The binder covers a largely helical surface on a mannitol dehydrogenase C-terminal domain-containing protein from Aneurinibacillus migulanus. Exposed hydrophobic side chains lie along one stretch, with polar and charged groups, several of them basic, nearby. All structures and binding changes here are computed predictions, not observations.

The target: MIEGPLDLPEKLPFRQVGLNVKFEAVEPYRKLKVMLLNGPHTMLAVAGLLNGFQTVKEAMENKVVHRWILSTMEDEIIPHLPAELRSEAHQYADSVIDRFLNPFIYHRLIDISLNSIAKWKTRLLPSLKAFFEKEGKLPKGIVLSLAGLFQFYRVAQVGEQFMNEEKFYTIRDNFNDFQLFYSCWQTSQTEKDLRAVLQRFIGKLVSYLEERSRVIHEILLLQSREGMLHTIERMTESENNYLS

The starting design, a 94-residue minibinder: GLTEEIREVIQEAAQELVDLMEDPSQRSLVPPELQRMANDAFGNVQRMSAEDLLEFVELIRQFARENRSQFSDEEMAEIEAQIDELAAQIREAA

Predicted starting complex, target first:
């Protein structure tokens, strides 16, 4: 089945890539794509690789991952989009889920994971801010992805490469872009050290994340001890979609 | 300041390219040097020199010219003018 907004042309839409040439008719569609396709891609790539999955479809076939992605889109992202986009957003999200499960689309998670820190900041942080500004609380699904981002860069240097040998992936980013996260794991000797580095990073993003570093750190520790998938399962089975 | 505003424009252009290139079929349409530069700029815009910024902008111009047939004369003139203005701003700020 071919979905309209997800049927991108084989040639680039040069008006969208030419030095911020933006047209009003394109801007709303681009926002839906960034928030509801590219954002979930970043979530899937990090969590999927941490759980040994290789493709988008493989990760989405896992029931816990599927529920996490869907509930984040429907309960954390869509309610805080501009009002005029919300009715279209639900149908768009359904189309994105169908695309992720499409057996004729081969998307490797390792390719999507390139530059995940910058991708998280541009694709997911805006939705986290919108949620907090309205609800006064942090969204569970997006915060799970932030903690997962820290775990993703828990890697060892092997020659000139940076690898997670337990989960069998190699970081393809430029080292300067993930150096803080890498150094976090190399220099942290206690859980308090790890929390302090986490707090320093999130404080550079927004102040209210820094104020809630303890809760985010507890999620990071649970992910480290019990794995990303188990942590997702425990935290998304509640009807509550926020952190206190 | 002026340098910060230039970097924001470059960051947004890099973001648009990176988001587009996430689809492998779209990525294959982008020249390899522009792919590399877009990924580097996306993660590293604050550390780019004026020379790096000008190189990125020129790669975008060349890409548009290589795909000239996709634009009307008016559209191409607008793209060239925007690139000229941005390049001038980068040189002035350097």
């Amino acid at each position: 089945m071919i979905e309209g907004p997800l049927d991108l042309p084989e040639k680039l839409p040069f008006r969208q890539v030419g030095l911020n040439v933006k047209f009003e008719a394109v801007e709303p569609y681009r926002k839906l794509k960034v928030m509801l396709l590219n954002g979930p891609h970043t979530m899937l790539a990090v969590a999927g690789l941490l759980n040994g999955f290789q493709t988008v479809k493989e990760a989405m076939e896992n029931k816990v991952v599927h529920r996490w992605i869907l509930s984040t889109m429907e309960d954390e992202i869509i309610p805080h989009l501009p009002a005029e986009l919300r009715s279209e957003a639900h149908q768009y999200a359904d189309s994105v889920i169908d695309r992720f499960l499409n057996p004729f689309i081969y998307h490797r998670l390792i390719d999507i994971s390139l530059n995940s820190i910058a991708k998280w900041k541009t694709r997911l942080l805006p939705s986290l801010k919108a949620f907090f500004e309205k609800e006064g609380k942090l969204p569970k699904g997006i915060v799970l992805s932030l903690a997962g981002l820290f775990q993703f860069y828990r890697v060892a240097q092997v020659g000139e490469q940076f690898m997670n040998e337990e989960k069998f992936y190699t970081i393809r980013d430029n080292f300067n872009d993930f150096q803080l996260f890498y150094s976090c794991w190399q220099t942290s000797q206690t859980e308090k050290d790890l929390r302090a580095v986490l707090q320093r990073f999130i404080g550079k993003l927004v102040s209210y994340l820094e104020e809630r570093s303890r809760v985010i750190h507890e999620i990071l520790l649970l992910q480290s001890r019990e794995g990303m998938l188990h942590t997702i399962e425990r935290m998304t089975e509640s009807e509550n979609n926020y952190l206190s | 300041g002026l340098t910060e505003e230039i970097r924001e424009v470059i960051q947004e252009a890099a973001q648009e390219l990176v988001d587009l290139m996430e689809d492998p079929s779209q990525r294959s349409l982008v020249p390899p040097e522009l792919q590399r530069m877009a990924n580097d700029a996306f993660g590293n815009v604050q550390r780019m020199s004026a020379e790096d910024l000008l190189e990125f902008v020129e790669l975008i111009r060349q890409f548009a010219r290589e795909n000239r047939s996709q634009f009307s004369d008016e559209e191409m003139a607008e793209i060239e003018a925007q690139i000229d203005e941005l390049a001038a701003q980068i040189r002035e700020a350097a």

Every change is made to the binder, in the best design so far.

## Trial 1

What is the effect on binding of glycine 43 to lysine, phenylalanine 71 to valine and glutamate 75 to tryptophan?

Prediction: Very unfavourable; binding suffers greatly. Binder Trp75 lies against target Phe14 and Arg15 but gives up glutamate's salt bridge to that arginine, while the smaller Val71 still meets target Phe14. Binder Lys43 reaches target Asp173 and Asn174, the pose shifts, and binder Asn39 loses its backbone hydrogen bond to target Asn115. No single change can be blamed.

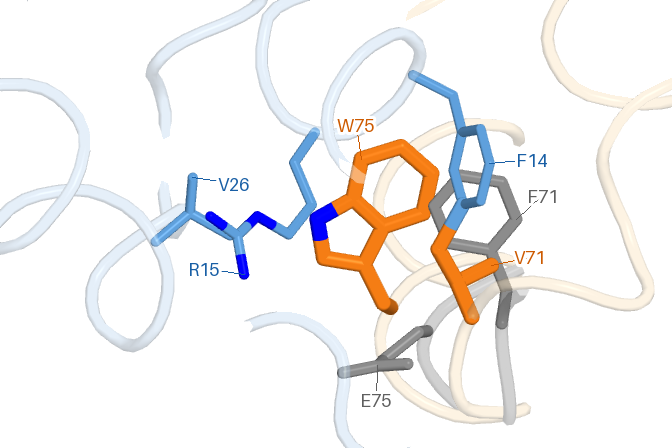
Binder Trp75 and Val71 near target Phe14 and Arg15, with the old binder laid onto the new pose (old side chains gray, new orange, target blue). The close-ups each come from a single predicted structure, whose polar contacts are dashed; some don't hold up in repeat predictions, and the text doesn't count them.

## Trial 2

Should we prioritize glycine 43 to leucine with leucine 86 to methionine?

Prediction: No; binding falls. Binder Met86 has no steady contact, while Leu43 settles against target Asn115 and Asp177. The pose moves, and binder Asn39 and Phe42 lose contacts with target Asn115, which suggests crowding at position 43.

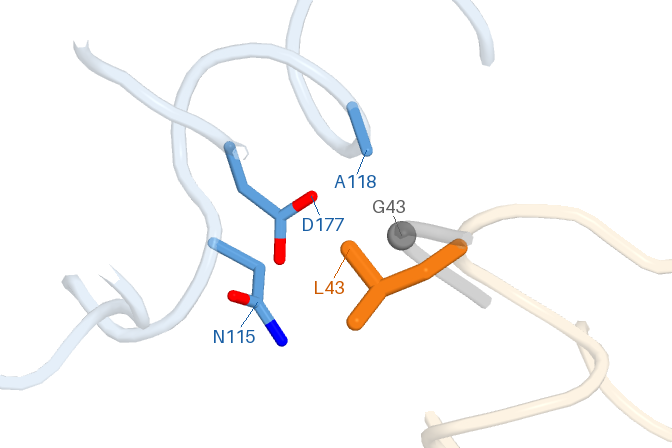
Binder glycine 43 to leucine near target Asn115, Ala118 and Asp177.

## Trial 3

Does glutamate 22 to arginine, with arginine 27 to lysine, give better affinity?

Prediction: No, far poorer, with no reliable placement on the target. Binder Arg27 only grazes target Asp111, but Glu22 hydrogen-bonds to target Asn38 and His41 and forms salt bridges with Lys119 and Arg123. Putting a positive charge there is the likelier cause.

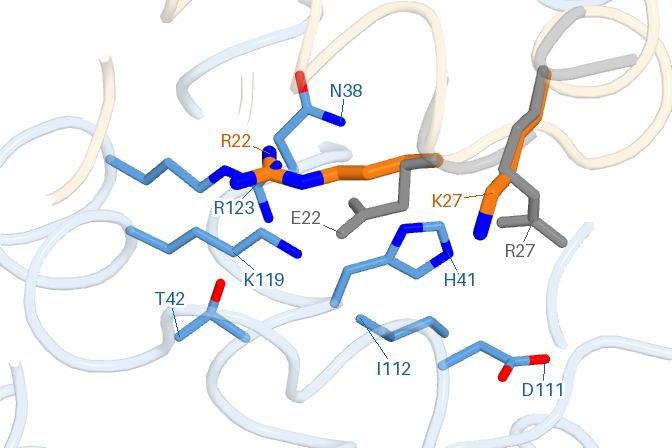
Binder Arg22 and Lys27, laid onto the earlier pose, near target Asp111, Lys119 and Arg123.

## Trial 4

Do asparagine 39 to methionine, phenylalanine 42 to tyrosine and glycine 43 to histidine favour binding?

Prediction: They strongly disfavour it, and the pose becomes uncertain. Binder Asn39 normally meets target Leu114 and Asn115, and Phe42 nestles among target Asn115, Ala118, Lys119 and Thr122. Enlarging three neighbours at once may overfill this patch.

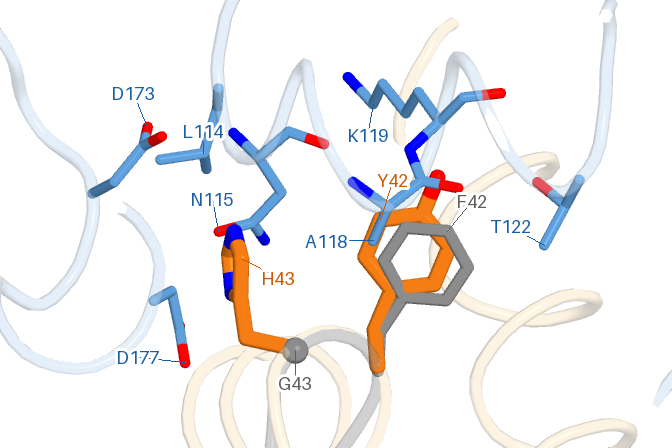
Binder Tyr42 and His43, laid onto the earlier pose, near target Asn115, Ala118 and Asp177.

## Trial 5

Does binding get worse or better with aspartate 19 to asparagine and glycine 43 to aspartate?

Prediction: Much worse, most likely; no trustworthy pose emerges. Neutralizing binder Asp19 removes the charge that pairs with target Arg123, and binder Asp43 would put an acid near target Asp177. Either could be responsible.

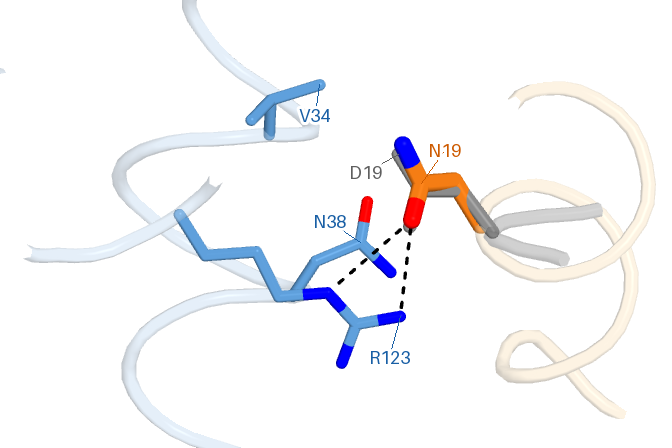
Binder aspartate 19 to asparagine near target Val34, Asn38 and Arg123.

## Trial 6

How do glutamate 22 to valine, serine 25 to histidine and glutamine 26 to methionine affect binding?

Prediction: Binding suffers badly, leaving the placement in doubt. Binder Ser25 and Gln26 only brush the target around its Glu10. Suspicion falls on binder Val22, whose side chain can make none of glutamate's hydrogen bonds or salt bridges.

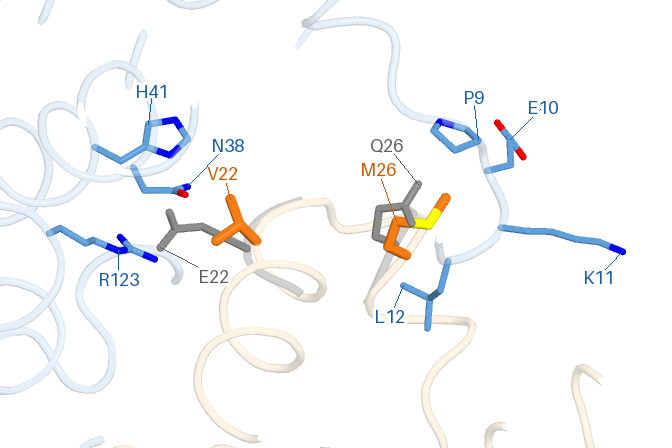
Binder Val22 and Met26, laid onto the earlier pose, near target Glu10, His41 and Arg123.

## Trial 7

Is a variant with valine 9 to histidine, glutamate 22 to valine and phenylalanine 63 to tryptophan a priority?

Prediction: No; binding drops sharply, with no dependable pose. The binder again lacks its acid at 22. Its Val9 scarcely reaches target Asn20, but its Phe63 rests on target Phe14, so the larger ring may also contribute.

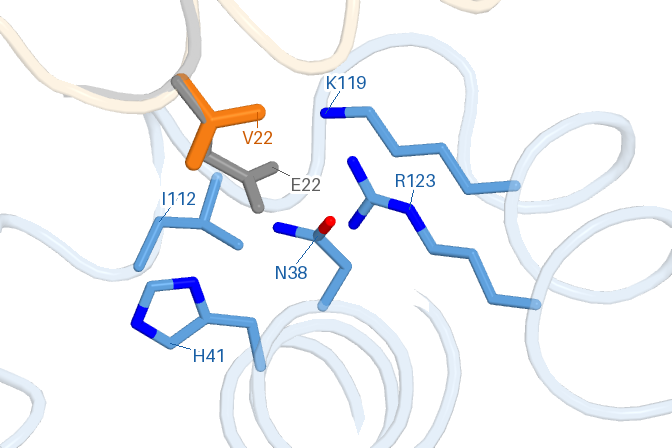
Binder Val22, laid onto the earlier pose, near target His41, Lys119 and Arg123.

## Trial 8

Does glutamate 74 to lysine improve on the affinity of the best design so far?

Prediction: No, affinity is about equal. Neither side chain keeps a steady hold on the target, which probably explains why reversing the charge matters so little.

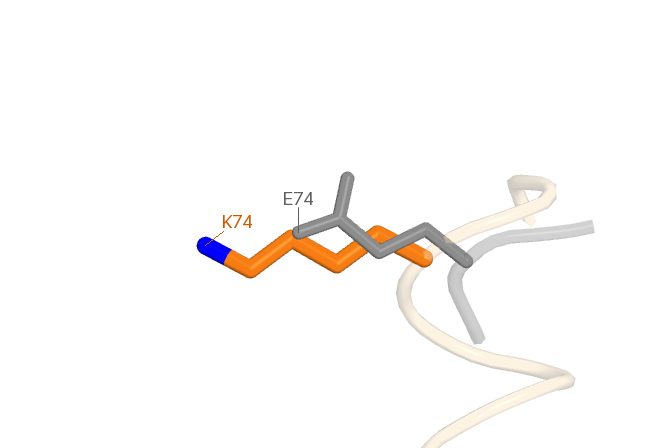
Binder glutamate 74 to lysine, with no target residue close enough to draw.

## Trial 9

Does glutamine 26 to tyrosine favour or disfavour binding?

Prediction: It does neither. Glutamine skims target Glu10, Lys11 and Pro13, whereas tyrosine hydrogen-bonds to the backbone of target Gly4 and Pro5 and leans on Leu8. Added contacts need not bring a gain.

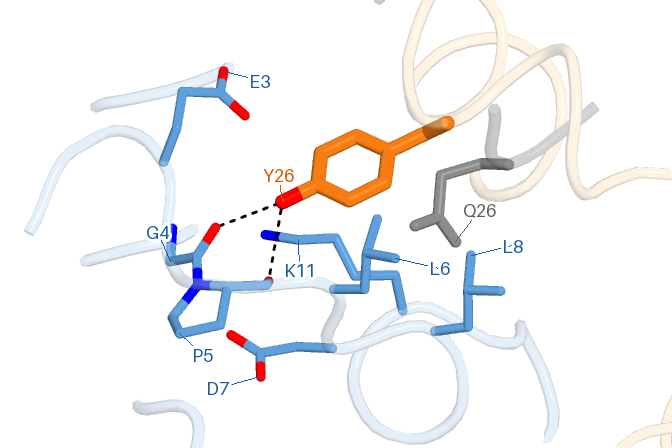
Binder glutamine 26 to tyrosine near target Gly4, Pro5 and Leu8.

## Trial 10

Is binding worse or better with leucine 86 to methionine alone?

Prediction: Most likely neither. The binder loses only a glancing contact with target Leu19. This points to binder Leu43 as the cause of the decline in trial 2.

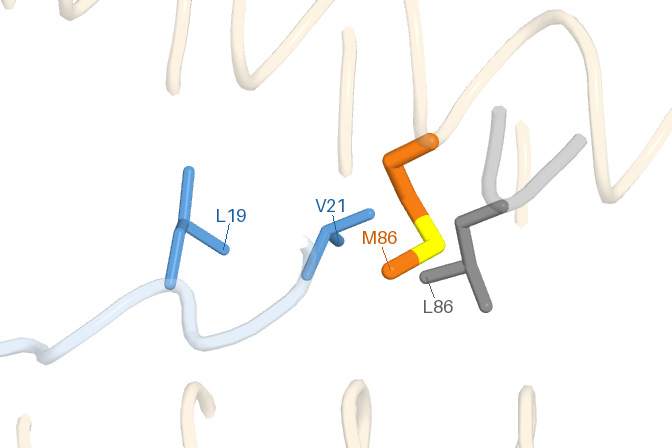
Binder leucine 86 to methionine near target Leu19 and Val21.

## Trial 11

What do glutamate 22 to arginine and isoleucine 60 to leucine do to binding?

Prediction: It suffers severely, and no convincing pose is found. Binder Ile60 hardly reaches target Leu19, while binder Arg22 would again face target Lys119 and Arg123. Every variant lacking the acid at 22 fares this way, though each carries other changes. The starting design remains the best design so far.

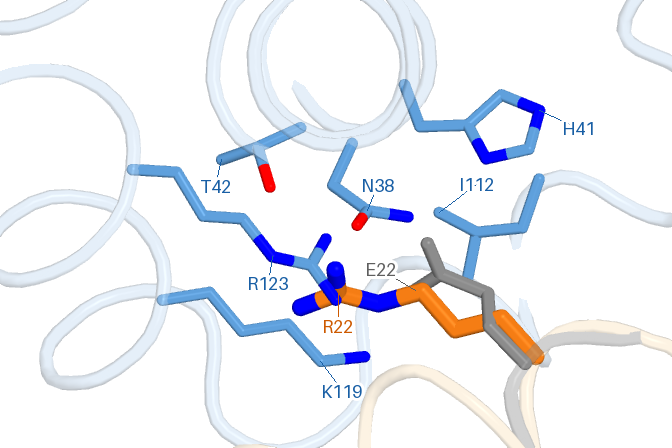
Binder Arg22, laid onto the earlier pose, near target His41, Lys119 and Arg123.

## Trial 12

Should we prioritize glutamine 15 to lysine, leucine 20 to phenylalanine and glutamate 74 to lysine?

Prediction: Yes; binding rises, and all three are carried forward. Binder Phe20 extends leucine's contact with target Pro13 to Leu12, and Lys15 stays against target Thr122. The pose shifts, letting binder Arg27 form a salt bridge with target Asp111. Binder Lys74, neutral alone, still has no steady partner, so the gain probably comes from one or both of the others.

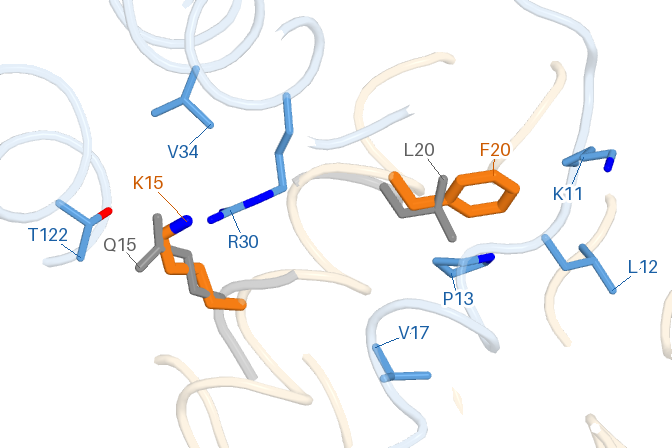
Binder Phe20 and Lys15 near target Leu12, Pro13 and Thr122.

## Trial 13

Does glutamate 16 to tyrosine, with asparagine 44 to methionine, give better affinity?

Prediction: No, poorer. Binder Tyr16 lies against target Pro13, Gln16 and Arg30 but forfeits the salt bridge to Arg30, and binder Met44 presses on target Asn174. The lost charge pair may outweigh the added packing, though neither change is tested alone.

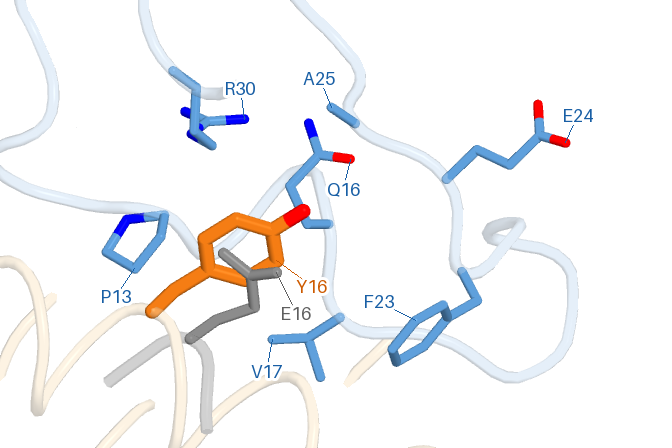
Binder glutamate 16 to tyrosine near target Pro13, Gln16 and Arg30.

## Trial 14

Do glutamate 16 to arginine and isoleucine 60 to valine favour or disfavour binding?

Prediction: They favour it, and both are kept. Binder Arg16 also gives up the bridge to target Arg30, and even sits near that like charge, but it pairs with target Glu27 and packs against Gln16 and Val17. Position 16 may therefore need a salt bridge, with either partner serving. Binder Val60 retains the contact with target Phe14 that isoleucine makes in this pose, and may share the credit.

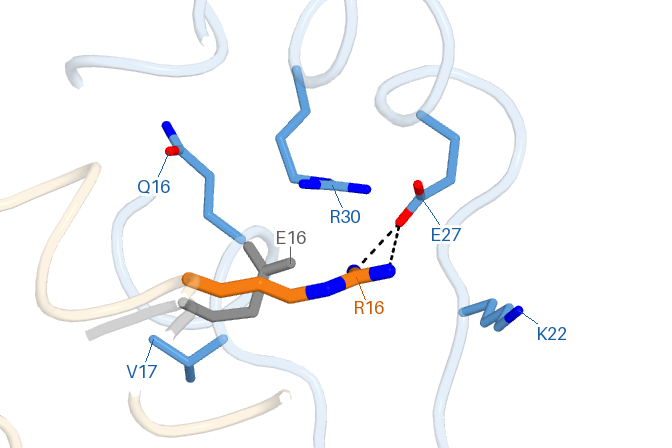
Binder glutamate 16 to arginine near target Glu27 and Arg30.

## Trial 15

Does binding get worse or better with phenylalanine 42 to isoleucine?

Prediction: Much worse, most likely. Isoleucine still meets target Asn115 and Ala118 but no longer reaches Lys119 or Thr122. The pose shifts, and binder Phe20 and Phe63 come away from target Pro13. A branched hydrophobic side chain apparently cannot replace the broad, flat ring.

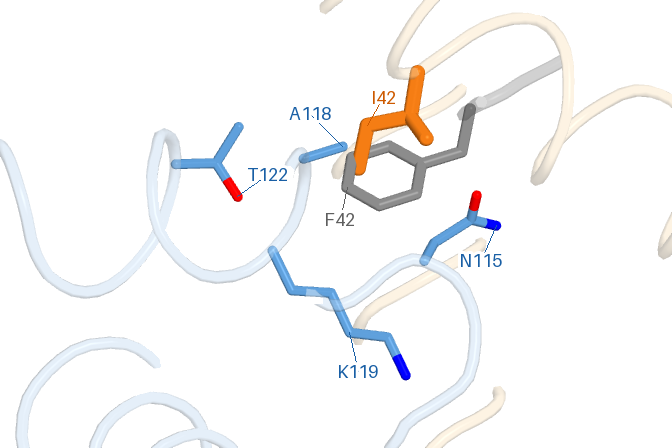
Binder phenylalanine 42 to isoleucine near target Asn115, Ala118, Lys119 and Thr122.

## Trial 16

What is the effect on binding of glutamate 22 to aspartate?

Prediction: Favourable; binding improves, and the change is kept. Aspartate preserves the hydrogen bonds to target Asn38, His41 and His107 and both salt bridges, to Lys119 and Arg123, losing only the packing on Ile112. The contacts do not explain the gain, though a shorter acid may give up less flexibility on binding.

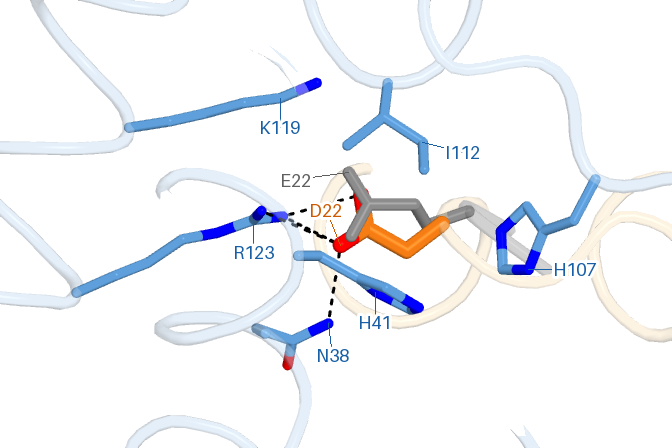
Binder glutamate 22 to aspartate near target Asn38, His41, Lys119 and Arg123.

## What this target asks of a binder

The best design overall combines the changes from trials 12, 14 and 16. It is predicted to bind far better than the start, with a confidently modelled interface.

Its sequence: GLTEEIREVIQEAAKRLVDFMDDPSQRSLVPPELQRMANDAFGNVQRMSAEDLLEFVELVRQFARENRSQFSDKEMAEIEAQIDELAAQIREAA

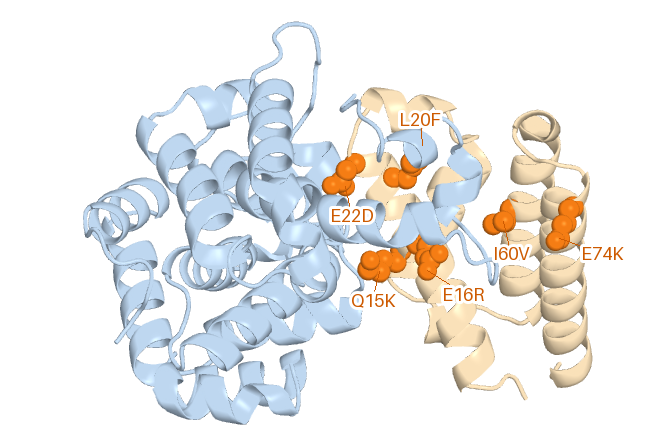
The final complex, with the target pale blue, the binder pale orange and side chains that differ from the start as orange spheres.

The predictions favour an acid at binder position 22, preferably aspartate, facing target Lys119 and Arg123, and phenylalanine at 42, spanning target Asn115, Ala118, Lys119 and Thr122. These two have the most direct support.

Combined changes suggest keeping the binder's Asp19 against target Arg123 and its glycine at 43. They also favour binder Arg16, paired with target Glu27, with Val60, and binder Phe20, on target Pro13, with Lys15. In the final model, binder Phe63 and Phe71 cover target Phe14, and binder Glu75 pairs with target Arg15. The changes tested singly at binder positions 26, 74 and 86 make little predicted difference.

The predictions argue against losing the negative charge at 22, replacing the ring at 42, adding bulk at 43, or trading a salt bridge for packing alone.